# Fitting an antibody to a charged surface of CutA

A surface rich in glutamate and lysine poses a chemical problem: a binder must replace the water it strips from both kinds of charge without placing like charges together. This site on the divalent-cation tolerance protein CutA, from Alphaproteobacteria, mixed such residues with aromatic side chains and exposed backbone. All structures and binding effects described here were computed, and would need experiments to confirm them.

Target sequence: MIKDKFCFVYVTVENFEQAELIAELAIKDKLVACANIFPESHSMFEWKGEVKLEKETVLLLKTLVNKYDLLEKLIIKNHVYETPCILKIDVSKGHKDFLKWVETSVSLSD

Starting antibody Fv: VH: EVQLVQSGAEVKKPGESLKISCKGSGYDFTKYYISWVRQMPGKGLEWMGFIYLKISRINYAPSFQGQVTISADKSISTAYLQWSSLKASDTAMYYCARQGTRAPDRSFDSWGQGTLVTVSS VL: DIQMTQSPSSLSASVGDRVTITCRASQSVLTTLAWYQQKPGKAPKLLIYAASNLESGVPSRFSGSGSGTDFTLTISSLQPEDFATYYCQQYDSSRLTFGQGTKVEIK

Here is the predicted structure of the unmutated complex.
């Protein structure tokens, strides 16, 4: 039930300023209720046979499942990377009043 | 072949305006940053800022914020650096460079030939 | 901003010498560091990116090492065409910075 309605969207971005831009646009467009920005993450990966380490920013967006497709398009349009990390994470359980606030926050009002 | 071709040398007086150009060819101009780099006579390299057309992003080094304007014309694959009022201290070589957008190679892999700007009375 | 300090500011060397140039960042830049070569009157040329990766077309006598705050560019056997100024550059943040440069001259 809740997993069919509520989700996080996990995004990695180049830096804090990029996360801030994407979060602001998504909130203004009523695509997410709120965002958490984790300004420094160390991303470790293999590149041309060597392990590399670089800084990224993690953006965690809280929203409804039915907002995901439009949110993904907004993120891709405004993302520095051509192939960005954008992952939907279903919410299986949450505090009832918080989930209600998420729903009302992304509702378009007349 | 990736190329960045800059406009020719300029001789100007203090207080005059100037707009210099950097034209990219051989690649998708919108998929890379274009950075501007200053080199004062006998000195090292200084990053001034970049423009990235995919997301219409412009960023400046703090010492250049408000001192220059970076812009581009996507239709002709050209980036610009401009001053509204030149100072004698703006005398320098100005390079444009193509900058990657993907980790780990966000380095400057192609450079223009440079534009010498001389500002004197 | 992250300050990049190179050592030495200049050096004199002979063809065939092993040359080592160091670069120190004021805070960790992880592996997001590049090295450039600049000859008089010419634009800089990328040699090394990501601290240790050789750019295409760069001779194998050039190598880079290090991570975090301390980085080294090594020329294993100096050639006549290697007399130039070398710059390190960090690209860990949205504000890029160059080292002050190291001039390699004929002894």
């Amino acid at each position: 039930m809740i997993k069919d309605k509520f989700c996080f969207v996990y995004v990695t971005v180049e830096n804090f300023e990029q996360a801030e831009l994407i979060a602001e646009l998504a909130i203004k467009d009523k695509l997410v209720a709120c965002a958490n920005i984790f300004p420094e993450s160390h991303s470790m990966f293999e590149w041309k046979g060597e392990v590399k380490l670089e800084k990224e920013t993690v953006l965690l967006l809280k929203t409804l499942v039915n907002k995901y497709d439009l949110l993904e398009k907004l993120i891709i349009k405004n993302h520095v990377y051509e192939t960005p990390c954008i992952l939907k994470i279903d919410v299986s359980k949450g505090h009832k009043d918080f989930l209600k606030w998420v729903e009302t926050s992304v509702s378009l009002s007349d | 072949e990736v190329q960045l071709v800059q406009s020719g040398a300029e001789v100007k007086k203090p207080g005059e305006s100037l707009k210099i150009s950097c034209k990219g060819s051989g690649y998708d101009f919108t998929k890379y940053y274009i950075s501007w780099v200053r080199q004062m006579p006998g000195k090292g390299l200084e990053w001034m800022g970049f423009i990235y057309l995919k997301i219409s992003r412009i960023n400046y080094a703090p010492s250049f914020q408000g001192q220059v304007t970076i812009s581009a014309d996507k239709s002709i694959s050209t980036a610009y650096l401009q001053w509204s009022s030149l100072k004698a201290s703006d005398t320098a070589m100005y390079y444009c460079a193509r900058q990657g957008t993907r980790a780990p190679d966000r380095s400057f892999d192609s450079w223009g030939q440079g534009t010498l700007v001389t500002v004197s009375s | 901003d992250i300050q990049m300090t190179q050592s030495p500011s200049s050096l004199s060397a002979s063809v065939g010498d092993r040359v080592t140039i160091t670069c120190r960042a004021s805070q960790s830049v992880l592996t997001t560091l590049a090295w450039y070569q600049q000859k008089p009157g010419k634009a800089p040329k990328l040699l090394i990116y990501a601290a240790s990766n050789l750019e295409s077309g760069v001779p194998s006598r050039f190598s880079g090492s290090g991570s975090g705050t301390d980085f080294t560019l090594t020329i294993s056997s100096l050639q006549p065409e290697d007399f130039a100024t070398y710059y390190c550059q960090q690209y860990d943040s949205s504000r890029l910075t160059f080292g002050q440069g190291t001039k390699v001259e004929i002894k």

Residues were numbered sequentially along each chain. Each variant was built on and compared with the working design, the best one so far.

## Variant 1

Heavy-chain Y52→D / light-chain S94→Y ranked lower than the starting design. Heavy-chain Y52 had rested against target V80 and hydrogen-bonded to its backbone, whereas light-chain S94 had only grazed target N15 and E17. The variant could not be placed reliably on CutA. Losing the ring over the valine was a plausible cause, though the edits were not separated.

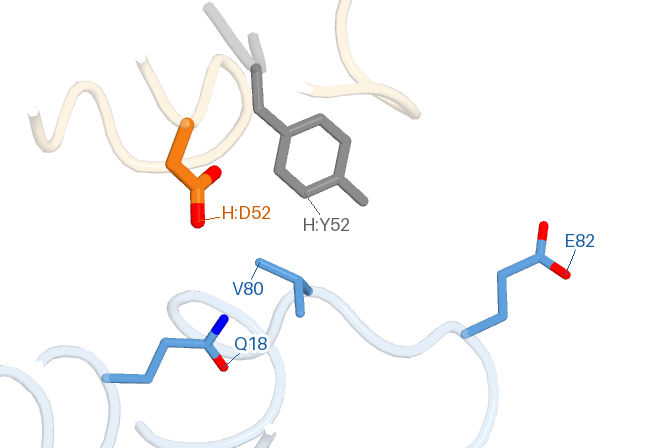
Heavy-chain Y52→D near target Q18, V80 and E82, with the old side chain gray, the new one orange and target residues blue. Dashes in these pictures mark polar contacts in a single prediction; some don't hold up in repeat predictions, and the text doesn't count them.

## Variant 2

Light-chain L30→D / S52→K also ranked lower, with no dependable binding geometry. The leucine had lain against target H42, L53, E54 and K55, and the serine had hydrogen-bonded to target E50 and K52. The edits may have exchanged these contacts for repulsion from E54 and K52.

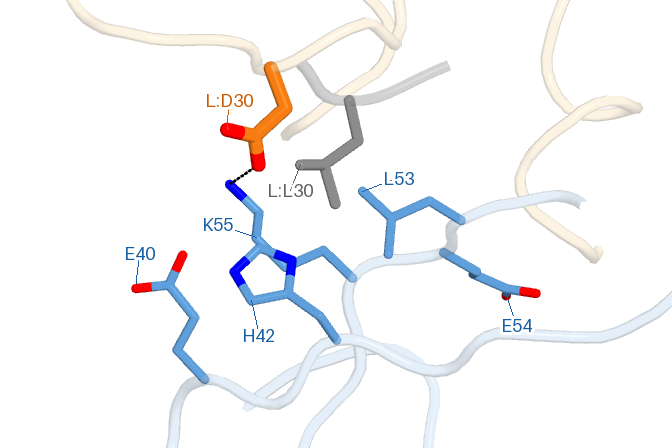
Light-chain L30→D beside target H42, L53, E54 and K55.

## Variant 3

Heavy-chain A103→V / light-chain A50→W lowered the ranking. The heavy-chain alanine had touched target E54, while the light-chain alanine had met target K52 through packing and a backbone hydrogen bond. Tryptophan may have crowded that close approach, but the modelled complex was too uncertain to tell.

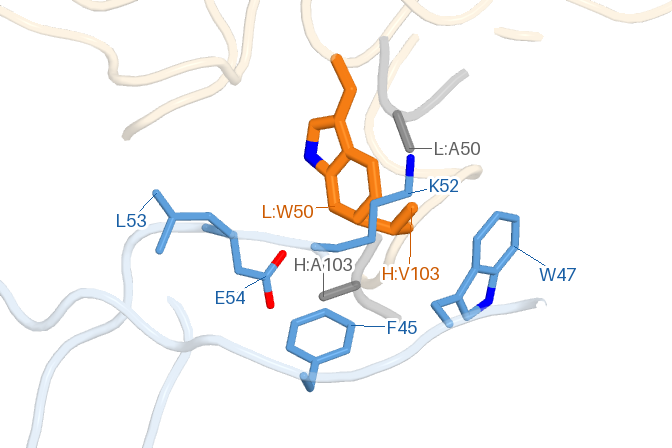
Light-chain A50→W / heavy-chain A103→V with target F45, W47, K52 and E54.

## Variant 4

Heavy-chain A103→R ranked higher and became the working design. Where alanine had reached only target E54, this CDR-H3 arginine also lay against F45 and Y81 and formed a salt bridge with E56. Its long stem and charged tip appeared to suit a patch of aromatic rings and acids.

Elsewhere, heavy-chain R57 traded its salt bridge with target E14 for contact with E17, and light-chain Y49 gained a hydrogen bond to target W47.

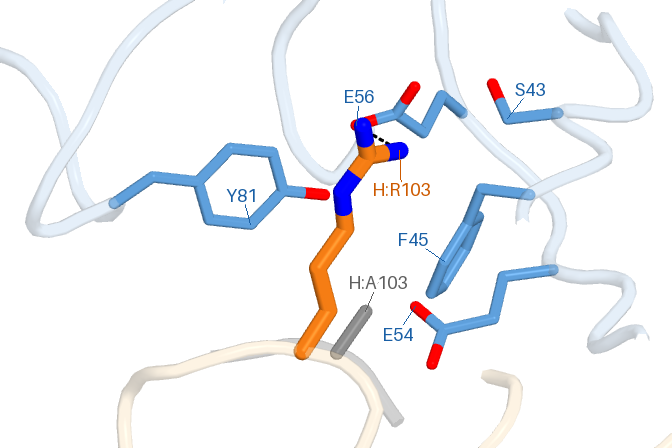
Heavy-chain A103→R among target F45, E54, E56 and Y81.

## Variant 5

Heavy-chain R102→M / P104→Y / R106→E ranked far lower. In the working design, R102 had touched target E82, P104 had nestled against target F45, W47 and K52, and R106 had formed salt bridges with target E14 and E54. No credible complex emerged. Making this loop more negative beside acids, or replacing its compact proline, could each have contributed.

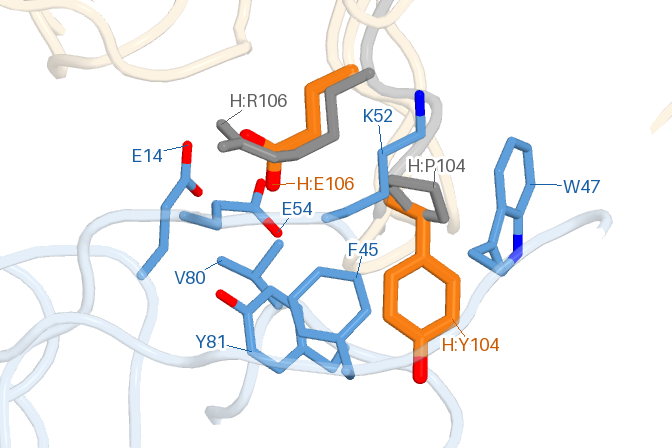
Heavy-chain P104→Y / R106→E with target E14, F45, W47 and E54.

## Variant 6

Heavy-chain Y33→L / Y52→W / R103→D ranked lower, and its new contacts could not be assigned. Both tyrosines had touched target V80. Aspartate in place of arginine would probably have repelled target E54 and E56, although the other edits may have shared the cost.

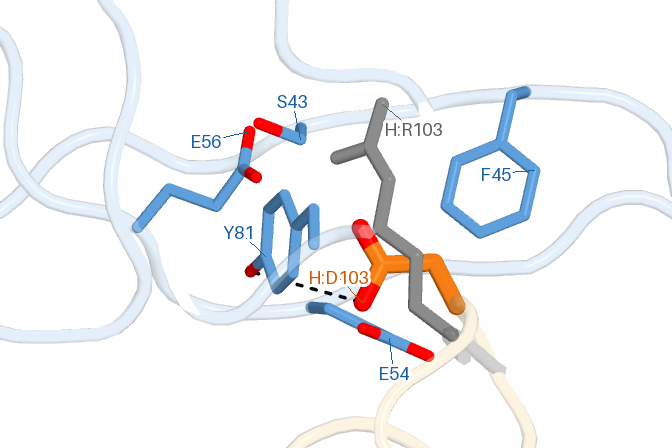
Heavy-chain R103→D near target F45, E54, E56 and Y81.

## Variant 7

With heavy-chain P104→A / light-chain Y49→K / light-chain D92→E, the design ranked far lower. The proline had lain against target F45 and W47, the tyrosine had hydrogen-bonded to W47, and the aspartate had paired with target K55. Poorer coverage of the aromatic patch was one possible explanation, but no reliable structure supported it.

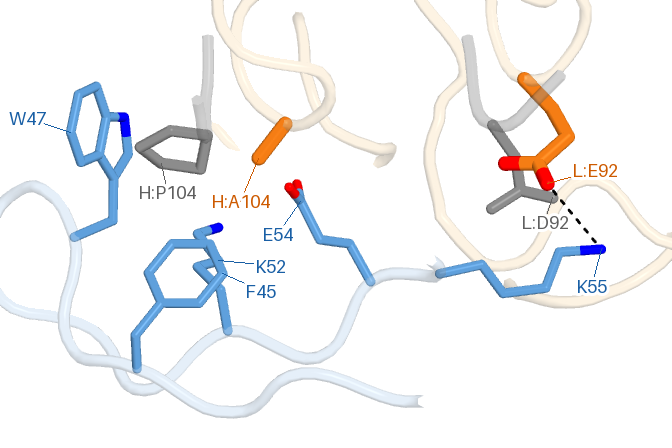
Heavy-chain P104→A / light-chain D92→E with target F45, W47 and K55.

## Variant 8

Light-chain Y49→W alone ranked far lower and left the binding geometry unresolved. This framework tyrosine had hydrogen-bonded to target W47. The larger tryptophan lacked its hydroxyl, suggesting that size or hydrogen-bond geometry mattered beyond aromatic character.

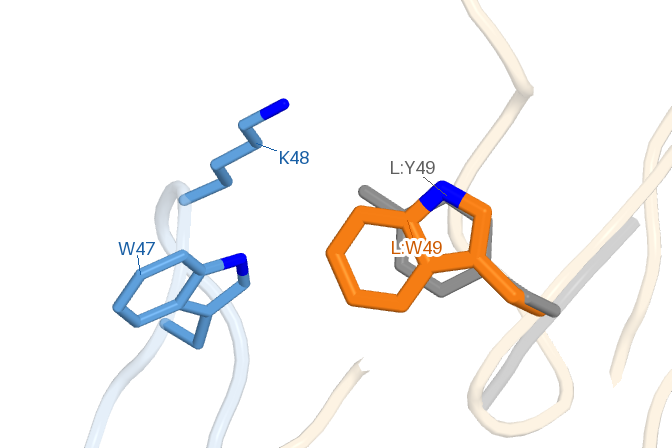
Light-chain Y49→W beside target W47 and K48.

## Variant 9

Light-chain S28→L left the ranking about level and was not kept. Both residues hydrogen-bonded to target K55 through their own backbone, which probably explained the indifference to the side chain.

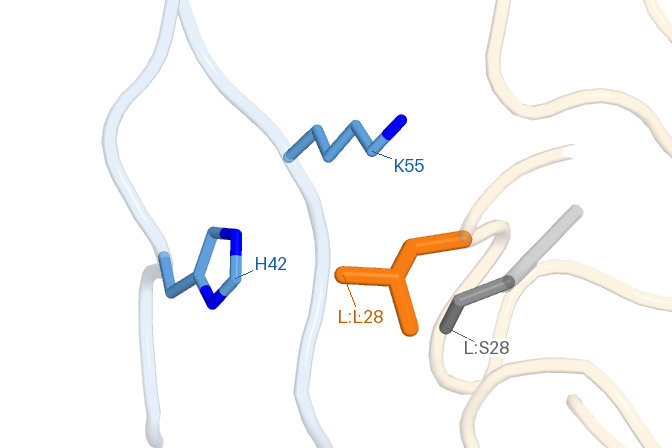
Light-chain S28→L near target H42 and K55.

## Variant 10

Heavy-chain I55→E / heavy-chain P104→E / light-chain A50→D ranked far lower. The isoleucine had contacted target N78, the proline the aromatic patch, and the alanine target K52. No trustworthy arrangement was found. Carboxylates at these formerly nonpolar contacts were probably costly to remove from water, even with a target lysine nearby.

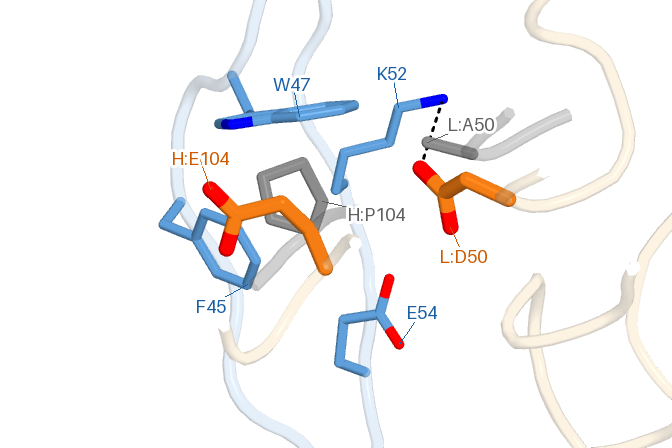
Heavy-chain P104→E / light-chain A50→D with target F45, W47, K52 and E54.

## Variant 11

Heavy-chain K54→I / P104→L also ranked far lower, without a convincing complex. Isoleucine could not reproduce the lysine's hydrogen bond to the backbone of target H79. Leucine remained nonpolar but lacked the ring that may have shaped CDR-H3 against target F45 and W47.

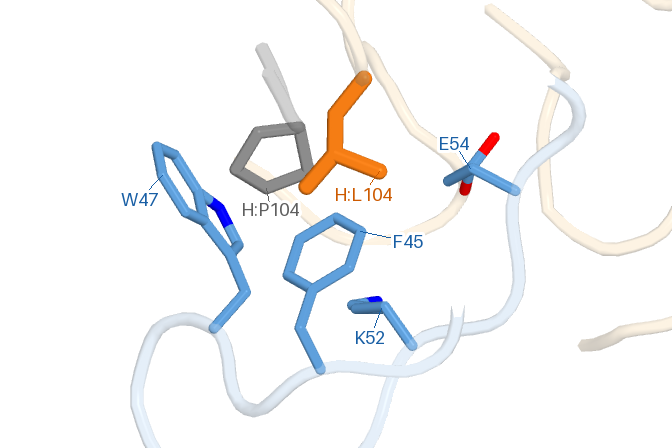
Heavy-chain P104→L beside target F45, W47 and K52.

## Variant 12

Heavy-chain R103→L ranked lower. Leucine still touched target F45, E54 and E56 but lost the Y81 contact and the E56 salt bridge. A new salt bridge between heavy-chain K31 and target E82 evidently did not compensate, suggesting that arginine's combined reach and charge were useful.

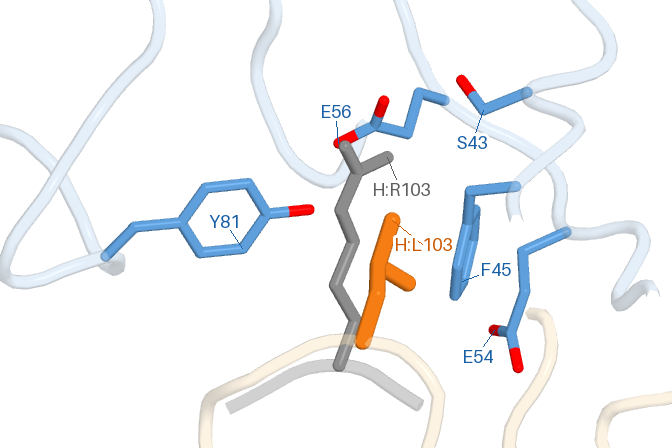
Heavy-chain R103→L among target F45, E54, E56 and Y81.

## Variant 13

Heavy-chain Y33→I / light-chain S28→D ranked about the same and was not carried forward. Isoleucine gave up the tyrosine's contacts with target E14 and V80, while aspartate preserved the backbone bond to target K55.

Other contacts shifted too. Heavy-chain R103 lost its salt bridge, but heavy-chain K31 paired with target E82 and heavy-chain I55 reached target V80. Gains and losses may have roughly cancelled.

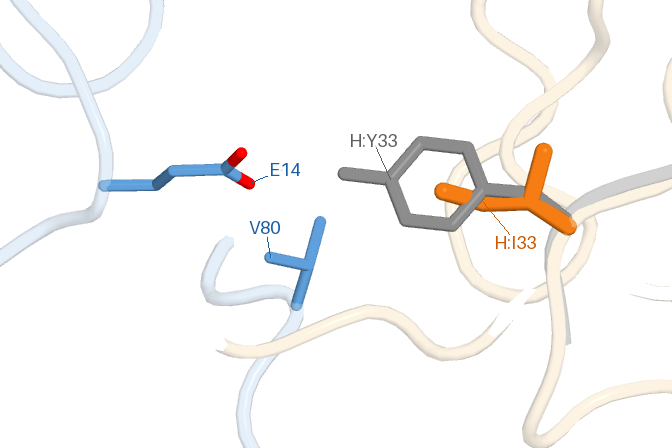
Heavy-chain Y33→I near target E14 and V80.

## Variant 14

Heavy-chain Y52→F / R57→Y ranked higher, and both edits entered the working design. Phenylalanine stayed against target V80 without the hydrogen bond to its backbone, so the hydroxyl appeared dispensable in this setting. The new tyrosine hydrogen-bonded to target E17, which arginine had merely touched, and leaned on Q18.

Heavy-chain Y33 and R103 also gained hydrogen bonds to target Q18 and S43, respectively. A better fit along the helix was plausible, but neither edit could be credited alone.

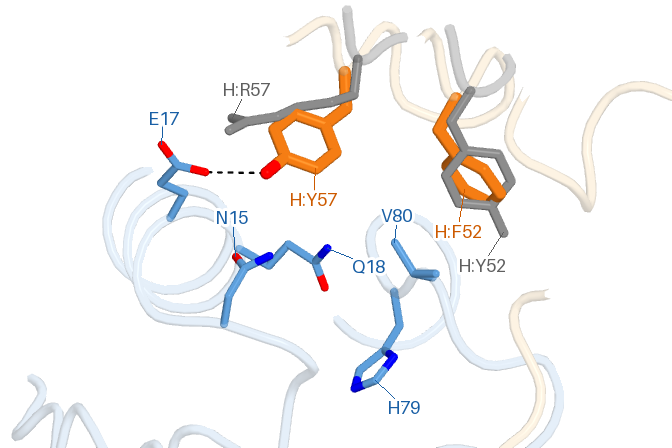
Heavy-chain Y52→F / R57→Y with target N15, E17, Q18 and V80.

## Variant 15

Heavy-chain T101→K / light-chain N53→K ranked far lower. The heavy-chain lysine exchanged contact with target V80 for a salt bridge to E82. The light-chain lysine exchanged a hydrogen bond to target K52 for contact with W47 and a salt bridge to E50.

Meanwhile, heavy-chain Y33 lost contact with target V80, and heavy-chain R103 with target F45 and S43. The added ion pairs apparently could not repay the lost packing and hydrogen bonds.

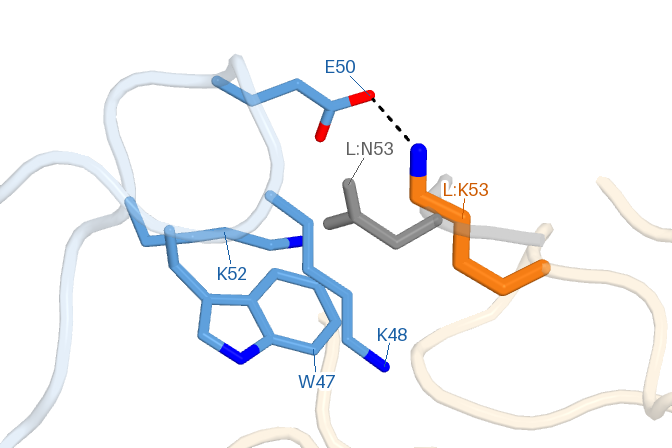
Light-chain N53→K near target W47, K48, E50 and K52.

## Variant 16

The single edit heavy-chain K54→V ranked far lower. Lysine had hydrogen-bonded to the backbone of target I76 and H79, whereas valine only rested against N78. Heavy-chain Y57 and R103 also lost their respective contacts with target Q18 and S43. The lysine had probably capped the end of a target helix, where exposed carbonyls favor a positive hydrogen-bond donor.

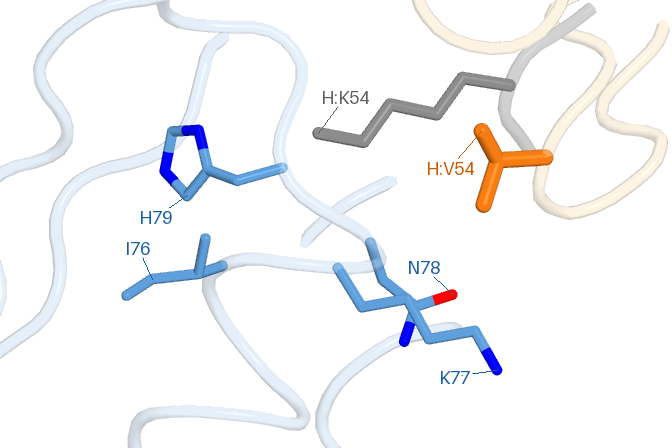
Heavy-chain K54→V beside target I76, K77, N78 and H79.

## Variant 17

Heavy-chain D105→H / heavy-chain S107→G / light-chain T32→S ranked higher, and all three edits were kept. The aspartate had made no lasting contact, but histidine hydrogen-bonded to target E14 and E54 and lay against Y81. Heavy-chain position 107 had no steady partner before or after, and the light-chain serine only brushed target E54, where threonine had packed.

Heavy-chain I55 and T101 gained contacts with target V80 as heavy-chain Y33 withdrew from it. Heavy-chain P104 lost target K52, and heavy-chain R106 lost its bridge to target E14. Replacing an acid with a donor between glutamates seemed the likeliest benefit, though that edit was not isolated.

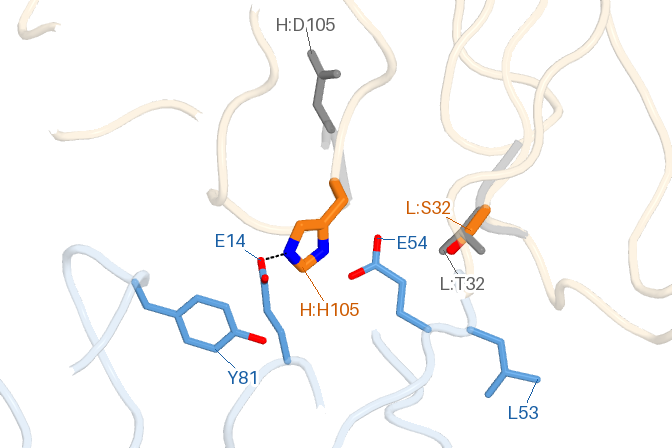
Heavy-chain D105→H / light-chain T32→S with target E14, L53, E54 and Y81.

## The final design and what the predictions favored

Variant 17 was the best overall, carrying heavy-chain Y52→F / R57→Y / A103→R / D105→H / S107→G and light-chain T32→S. It ranked far higher than the start, with moderate confidence in its predicted interface.

Final sequence: VH: EVQLVQSGAEVKKPGESLKISCKGSGYDFTKYYISWVRQMPGKGLEWMGFIFLKISYINYAPSFQGQVTISADKSISTAYLQWSSLKASDTAMYYCARQGTRRPHRGFDSWGQGTLVTVSS VL: DIQMTQSPSSLSASVGDRVTITCRASQSVLTSLAWYQQKPGKAPKLLIYAASNLESGVPSRFSGSGSGTDFTLTISSLQPEDFATYYCQQYDSSRLTFGQGTKVEIK

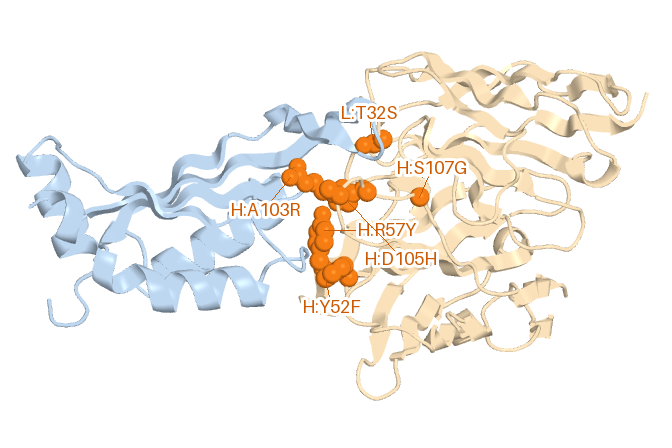
The final complex, with the target pale blue, the binder pale orange and side chains that differ from the start as orange spheres.

On the heavy chain, the predictions favored hydrogen-bond donors facing target acids and carbonyls: arginine at 103 for target E56 and neighboring F45, lysine at 54 for the helix end, and probably histidine at 105 for target E14 and E54. They also favored heavy-chain F52 and T101 against target V80, heavy-chain Y57 along target E17 and Q18, and heavy-chain P104 against target F45 and W47, although these positions were edited only in combinations.

On the light chain, they favored tyrosine at 49 beside target W47. Nonpolar L30, small A50, polar T31, S52 and N53, and acidic D92 carried that chain's contacts along the target stretch from E50 to K55. The predictions generally disfavored acids at nonpolar contacts or facing glutamates, tryptophan at light-chain 49 and possibly 50, and salt bridges gained at the expense of existing packing.